A surface that mixes charged side chains with aromatic rings asks two things of a binder: it must cover the nonpolar faces, and it must compensate any charge it strips of water. The site on this PadR family transcriptional regulator from Rummeliibacillus is such a surface, with arginines, a tyrosine and a tryptophan spread over helices, strands and loops. The binder is a nanobody. Structures and changes in binding are all computed here, and no experiment has checked them.

Target sequence: MSKHLNRKQSRHLPAFILLFLRKQKLYGSQILEIFQTIKPKSMQVDGGGIYRVLRELEEEGFVSSEWITEGEGRPKRIYEINESGLQELDKWYEDILGRKQMLDYFIEKYEEGQKGDGNE

Starting nanobody: EVQLVESGGGLVQPGGSLRLSCAASGFTSSNILYAWFRQAPGKEREFVAESLSPDSISYGASVVGRFTMSRDDSKNTVYLQMNSLRAEDTAVYYCAAMDLDEDRGGFAYWGQGTLVTVSS

Computed backbone of the complex, before any changes:
């Protein structure tokens, strides 16, 4: 296995964040917690990476945020997806679907070679 | 023991400039999100600026275009350059930090604050 291959999933982080926010408003810490729950054990989820993507999504106009500073709790920023973000999520879905179809093709062709080798 | 110590507050005329500093010590991680908050008398704390890295900085709407945050990780120091100051910028300014390698609950580390008074 090449050391330069990175199996850590980071290229689709914006897509997953938008997907989670479609369901409900979330704090950055809650988004990190969701990733910790669903990630493969070998995958590292970087808190700095989550916050960087959230900043990028907000700068691009796909999400908005608000500070919750009430009471004695620590200040937290809550994020919300907007209509532009929902449209962006749809574009990510189309891209991911195409990628999945390519991976399905690879698996099919690999399996065809296995059957041809074994039964032909 | 993490410590954040603000300095550079004082009395300044409207339209003037002031530079705040925050000296940080005691962090065991290099993945620190620094922020400036402020609190005017009788008001809730307000977000001013945050720095995820020297090249990744964002601002609150009330200060964007007038304030510039920077950080020098070699000195563990963050700065807030405040230009075009207005009476409504009068507040106690706080340096805050979140250790992104350990963070589960927002900004956990706070300085004692430095007073900025904008008055003729």
């Amino acid at each position: 296995m090449s050391k330069h291959l990175n199996r850590k999933q980071s290229r689709h982080l914006p897509a997953f964040i938008l997907l989670f926010l479609r369901k409900q408003k979330l704090y950055g810490s809650q988004i990190l917690e969701i990733f910790q729950t669903i990630k493969p054990k070998s995958m590292q989820v970087d808190g700095g990476g989550i916050y960087r993507v959230l900043r990028e999504l907000e700068e691009e106009g796909f999400v908005s945020s608000e500070w919750i500073t009430e009471g004695e709790g620590r200040p937290k920023r809550i994020y919300e997806i907007n209509e532009s973000g929902l449209q962006e999520l749809d574009k990510w879905y189309e891209d991911i679907l195409g990628r999945k179809q390519m991976l399905d093709y690879f698996i099919e062709k690999y399996e065809e070679g296995q059957k041809g080798d074994g039964n032909e | 023991e993490v410590q954040l110590v603000e300095s550079g507050g004082g009395l300044v005329q409207p339209g003037g400039s002031l530079r705040l500093s925050c000296a940080a010590s005691g962090f065991t991680s290099s993945n620190i999100l620094y922020a400036w908050f402020r609190q005017a008398p009788g008001k809730e704390r307000e977000f001013v600026a945050e720095s995820l890295s020297p090249d990744s900085i964002s601002y609150g709407a009330s200060v964007v275009g007038r304030f510039t945050m920077s950080r020098d990780d070699s000195k563990n120091t963050v700065y807030l350059q405040m230009n075009s100051l207005r009476a409504e910028d009068t507040a106690v300014y706080y340096c805050a930090a979140m250790d992104l390698d350990e963070d589960r609950g927002g900004f956990a580390y706070w300085g004692q604050g430095t007073l900025v008074t904008v008055s003729s």

Residues are numbered sequentially along each chain, not by an antibody scheme. In the starting model, the nanobody's framework residues Phe37, Phe47 and Trp110 cover the target's Trp67 and Pro75. CDR2 faces the target's Arg52, Arg55 and Arg77, while CDR3 runs past its Gly48, Tyr51 and Trp67. Every edit is to the nanobody and is made on the best design so far.

The first variant, Glu50Ala/Ser56Asn, underperforms the starting design in silico. In CDR2, Glu50 forms salt bridges with the target's Arg55 and Arg77, and Ser56 hydrogen-bonds to Arg55. Alanine cannot pair with a charge, which may matter, but the edits come together and the variant cannot be placed reliably on the target.

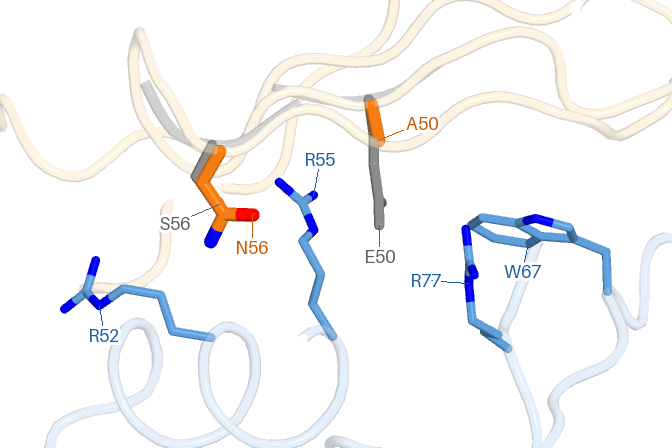
Glu50Ala/Ser56Asn laid onto the earlier pose near Arg52, Arg55, Trp67 and Arg77, with old side chains gray, new ones orange and target residues blue. These views use one predicted model apiece and draw its polar contacts as dashes; the discussion ignores those that don't recur across predictions.

Asn31Phe/Ile57Val also underperforms. Asn31 in CDR1 only grazes the target's Asp46 and Gly48, and Ile57 in CDR2 grazes Arg55. An aromatic ring may suit the polar surroundings of position 31 poorly, though these faint contacts explain little and the new pose is uncertain.

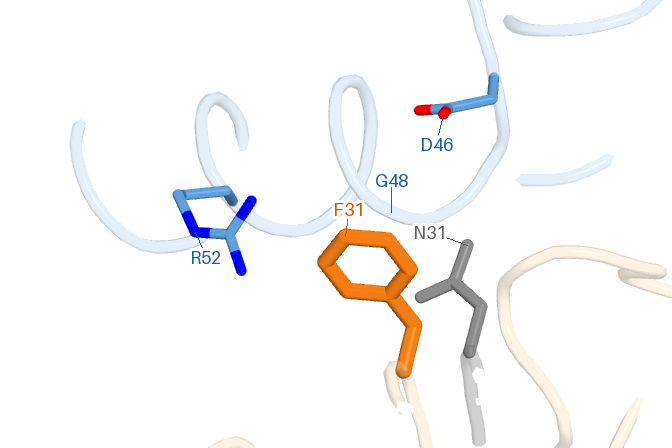
Asn31Phe beside the target's Asp46, Gly48 and Arg52.

With Met98Leu/Phe107Trp, the nanobody again underperforms in silico. These CDR3 residues rest on the target's Tyr51 and Trp67, respectively. Both replacements remain hydrophobic, but one introduces a branch and the other a larger ring, so shape may be the difficulty. No dependable pose emerges.

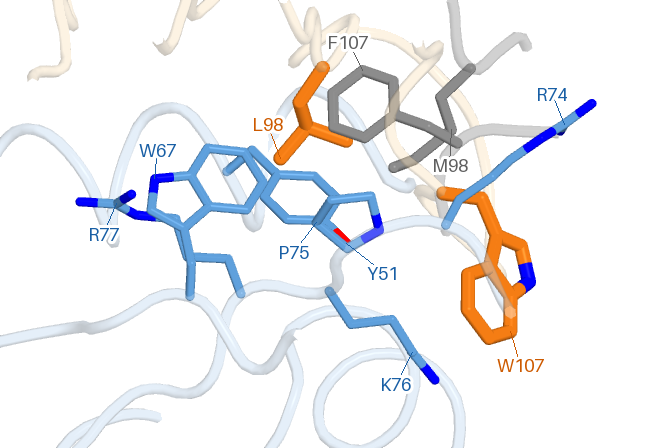
Met98Leu/Phe107Trp with the target's Tyr51, Trp67 and Arg74 to Arg77.

Asn31Asp/Asp101Asn outperforms the starting design by a wide margin in silico. Residue 31 now hydrogen-bonds to the backbone of the target's Gly48, despite lying near the like charge of Asp46. In CDR3, Asp101 has no lasting contact, whereas Asn101 hydrogen-bonds to the backbone of the target's Gly47. Glycines leave the main chain accessible to short polar side chains, which plausibly helps, although neither edit can be credited alone. Both are carried forward.

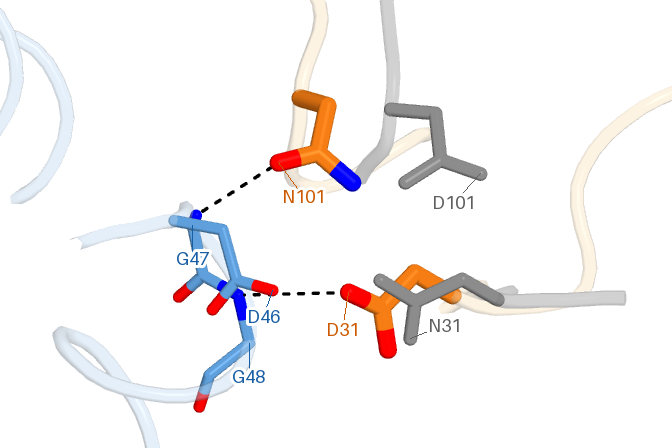
Asn31Asp/Asp101Asn at the target's Asp46, Gly47 and Gly48.

Leu100Ser/Gly106Pro heavily underperforms this new best design. In CDR3, Leu100 lies against the target's Gly47 and Tyr51, and Gly106 skims Arg74, Pro75 and Lys76. Serine gives up nonpolar surface and proline restricts the backbone; either could account for the lack of a well-defined pose.

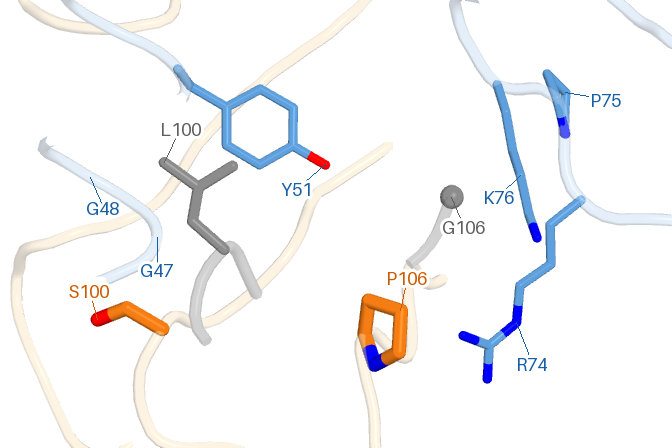
Leu100Ser/Gly106Pro overlaid on the earlier pose, with the target's Gly47, Tyr51 and Arg74 to Lys76.

Glu50Asp/Leu100Trp/Gly106Gln/Ala108Trp likewise underperforms by a large margin. It shortens the acid that reaches the target's Arg55 and Arg77, and adds bulk to CDR3 near Tyr51 and Arg74. Crowding is conceivable, but with no reliable pose the causes cannot be separated.

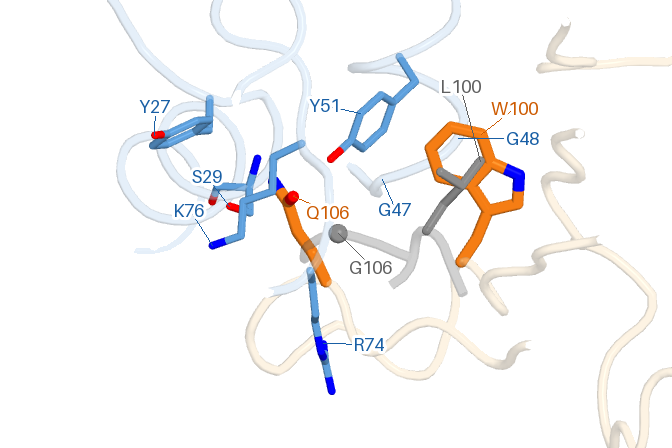
Leu100Trp and Gly106Gln overlaid on the earlier pose, near the target's Gly48, Tyr51, Arg74 and Lys76.

The single edit Phe107Ile outperforms the best design so far in silico and is kept. Like phenylalanine, isoleucine sits against the target's Trp67 and Pro75, with a main-chain hydrogen bond to Pro75. The differences lie elsewhere: the nanobody's Asp31 gains a salt bridge to Arg52, its Phe37 reaches Thr69, and its Glu50 hydrogen-bonds to Trp67, while its Leu100 leaves Gly47. The smaller side chain may let the whole interface settle more favorably.

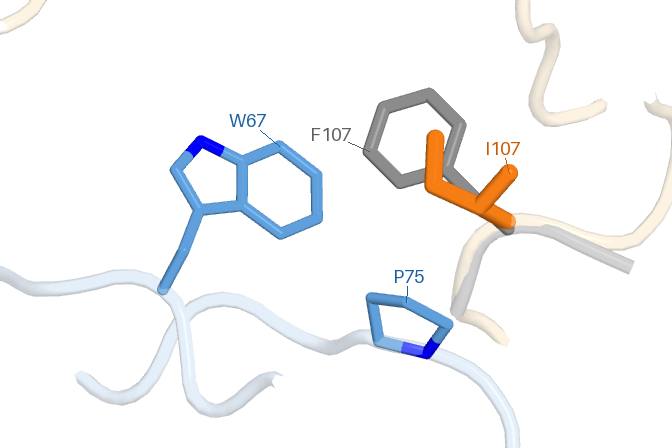
Phe107Ile against the target's Trp67 and Pro75.

Ser56Leu performs about level with the best design so far and is not retained. Hydrogen bonds to the target's Arg55 give way to nonpolar contact with Arg52. The nanobody's Leu52 loses its own contact with Arg52, and its Glu50 parts from Trp67. Gains and losses apparently cancel.

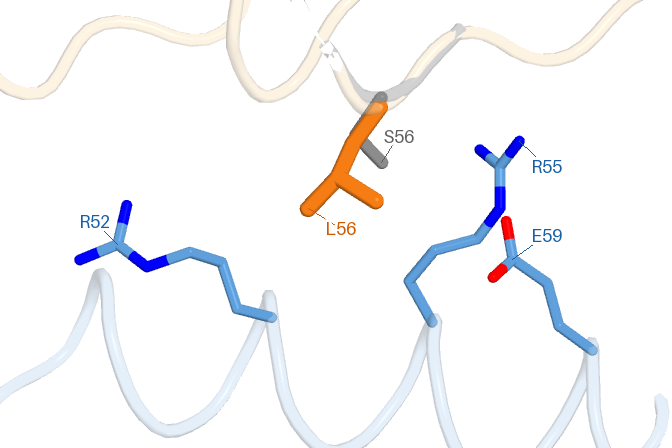
Ser56Leu near the target's Arg52, Arg55 and Glu59.

Leu52Glu, also in CDR2, underperforms severely in silico. The leucine nestles against the target's Tyr51, Arg52 and Arg55; the glutamate exchanges this for a salt bridge with Arg55. The nanobody also loses Glu50's hydrogen bond to Trp67 and Leu100's contact with Gly48. An arginine has a hydrocarbon stem as well as a charged tip, and covering those stems and the tyrosine ring seems worth more here than an added ion pair.

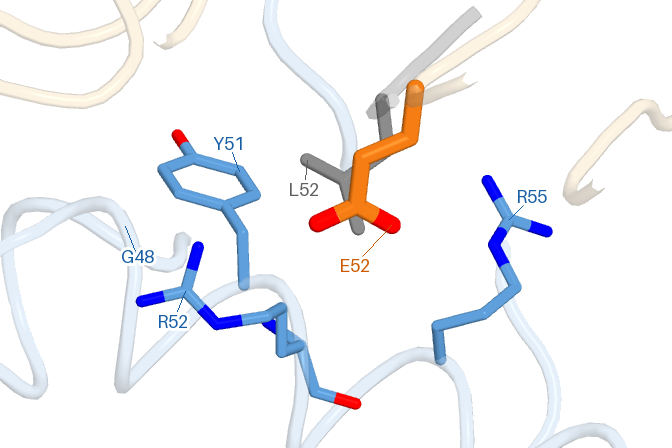
Leu52Glu among the target's Gly48, Tyr51, Arg52 and Arg55.

Asp31Glu makes no appreciable difference in silico. The longer acid keeps the salt bridge to the target's Arg52 and remains close to Asp46, suggesting that either length serves. Aspartate stays.

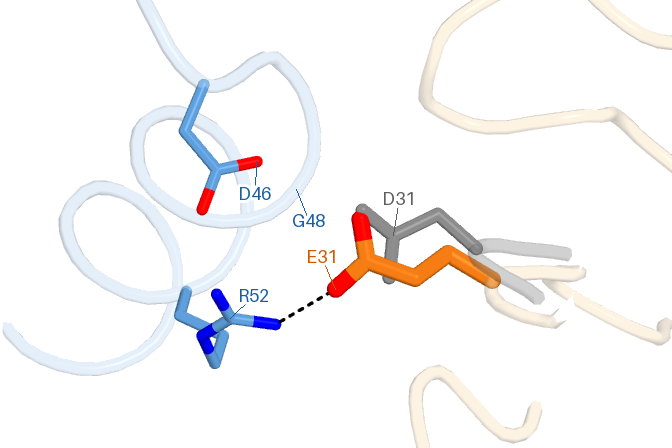
Asp31Glu with the target's Asp46, Gly48 and Arg52.

Ser58Thr is also on a par with the best design so far. This CDR2 serine only brushes the target's Arg55 and Arg77. Threonine, with its extra methyl group, leans on Arg55 for no evident benefit and is not adopted.

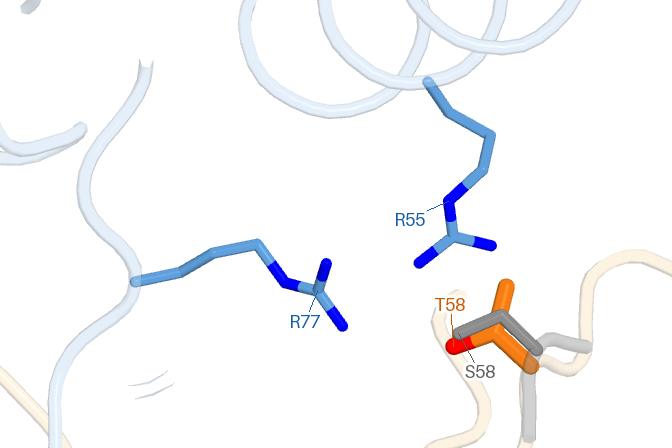
Ser58Thr beside the target's Arg55 and Arg77.

Asn101Asp/Ile107Trp greatly underperforms, and its placement is uncertain. It removes the amide that bonds to the target's Gly47 backbone and puts a large ring where isoleucine meets Trp67 and Pro75. Both edits run counter to earlier gains, but their shares of the loss are unknown.

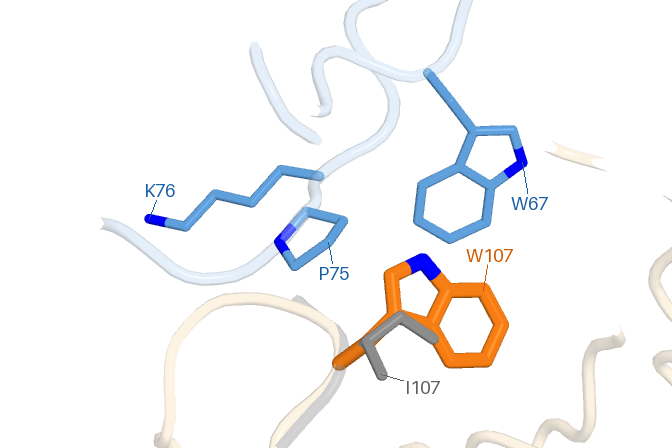
Ile107Trp overlaid on the earlier pose, with the target's Trp67, Pro75 and Lys76.

A large drop follows Leu100Ser/Gly105Asn, which underperforms in silico without settling into a clear pose. Leu100 covers the target's Gly48 and Tyr51, while Gly105 in CDR3 lightly meets Ser29, Arg74 and Lys76. Lost nonpolar cover is again a candidate explanation, but serine once more arrives together with the replacement of a loop glycine.

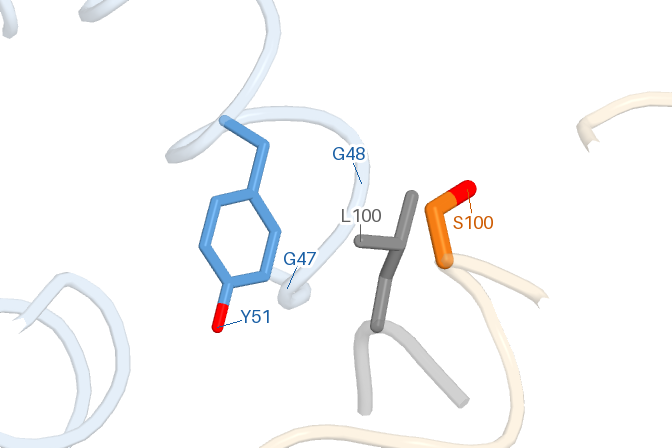
Leu100Ser near the target's Gly47, Gly48 and Tyr51.

Ala108Trp on its own underperforms by a wide margin. The alanine makes only glancing contact with the target's Arg74, and the tryptophan variant has no trustworthy pose. A light contact evidently need not mean spare room: the indole may crowd the target or disturb CDR3 itself.

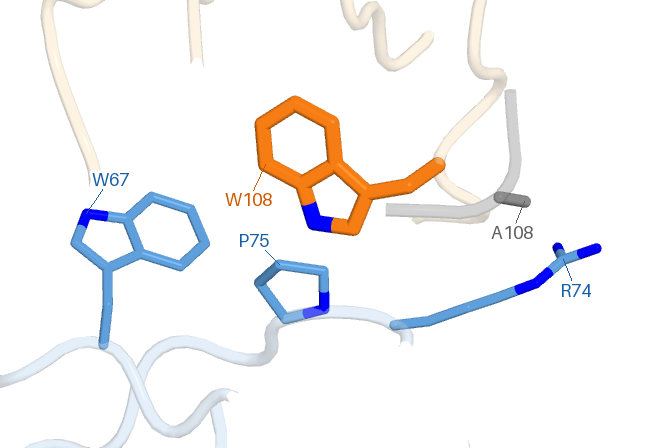
Ala108Trp with the target's Trp67, Arg74 and Pro75.

Glu50Ala/Ser58Gln underperforms the best design so far in silico. Ala50 still touches the target's Trp67, but the hydrogen bond to it and the salt bridges to Arg55 and Arg77 disappear. Gln58 hydrogen-bonds to Trp67 and Arg77, and the nanobody's Leu33 and Arg45 gain contact with Trp67 and Pro75, respectively. These additions seem not to make up for the missing carboxylate.

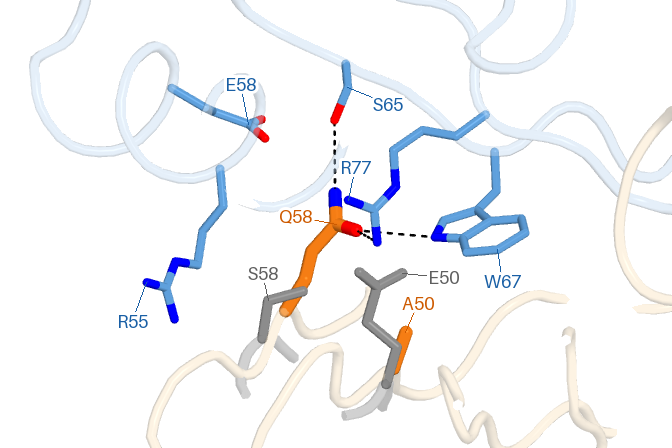
Glu50Ala/Ser58Gln near the target's Arg55, Trp67 and Arg77.

Glu50Thr/Ile57Asp/Leu100Trp/Asn101Lys underperforms drastically and cannot be positioned with confidence. The acid paired with the target's Arg55 and Arg77 is removed, and another appears at a position that hardly reaches Arg55. A bulky ring replaces the leucine on Tyr51, and a long cation replaces the amide bonded to Gly47. Any of these could contribute.

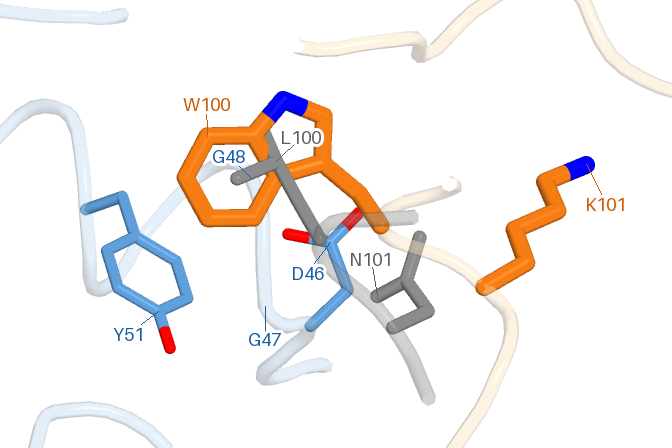
Leu100Trp and Asn101Lys overlaid on the earlier pose, by the target's Asp46, Gly47, Gly48 and Tyr51.

Ser56Leu/Ser58Asp/Leu100Met/Arg104Lys outperforms the best design so far in silico, and all its edits are kept. Asp58 turns a faint contact into salt bridges with the target's Arg55 and Arg77. Met100 preserves the cover on Gly48 and Tyr51, and Lys104 in CDR3, like the arginine before it, only skirts Ser29 and Arg74. Leu56 repeats its earlier exchange, meeting Arg52 while the nanobody's Leu52 loses that contact and its Glu50 leaves Trp67. Since Ser56Leu alone is neutral, the new salt bridges are a plausible source of the gain, but no variant isolates Ser58Asp.

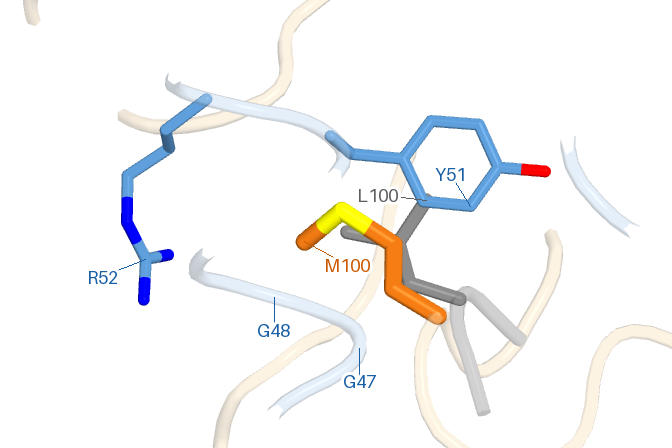
Leu100Met against the target's Gly47, Gly48, Tyr51 and Arg52.

This variant is the best design overall. It carries Asn31Asp/Ser56Leu/Ser58Asp/Leu100Met/Asp101Asn/Arg104Lys/Phe107Ile, far outperforms the starting nanobody in silico, and has a confidently predicted interface.

Final nanobody: EVQLVESGGGLVQPGGSLRLSCAASGFTSSDILYAWFRQAPGKEREFVAESLSPDLIDYGASVVGRFTMSRDDSKNTVYLQMNSLRAEDTAVYYCAAMDMNEDKGGIAYWGQGTLVTVSS

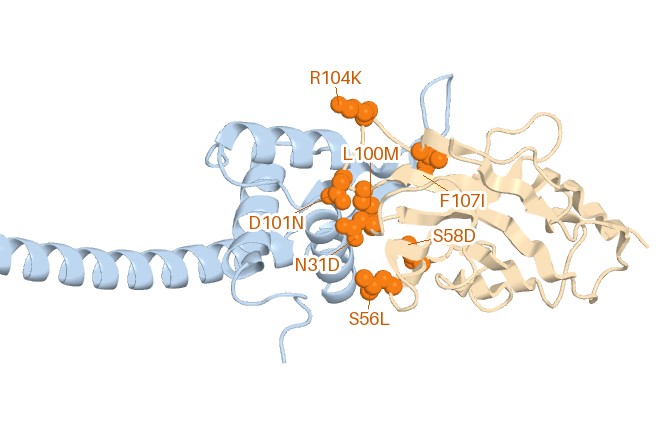
The final complex, with the target pale blue, the nanobody pale orange and side chains that differ from the start as orange spheres.

For this target, the predictions favor nonpolar cover on the aromatic residues, with acids placed at the arginine tips. The target's Trp67 and Pro75 are covered by the nanobody's Phe37, Phe47 and Trp110 together with position 107, where isoleucine does better than phenylalanine. The target's Tyr51 takes aliphatic side chains: Leu52, Met98, and leucine or methionine at 100. In the final model, the nanobody's Asp103 also hydrogen-bonds to Tyr51 and the Ser29 backbone, though this position, like the framework, is never varied.

Among the polar positions, the predictions favor aspartate or glutamate at 31 for the target's Arg52, Glu50 for Arg77, and Asp58 for Arg55 and Arg77, along with Asn101 for the backbone of Gly47 and Gly48. Support for the choices at 50, 58 and 101 comes only from combined edits. Position 56 accepts serine or leucine.

The clearest things to avoid are glutamate at 52 and tryptophan at 108, each predicted to be very costly alone. Variants that replace Glu50, put serine or tryptophan at 100, put tryptophan at 107, or replace Gly105 or Gly106 also underperform in silico, always alongside other edits, so these are grounds for caution only.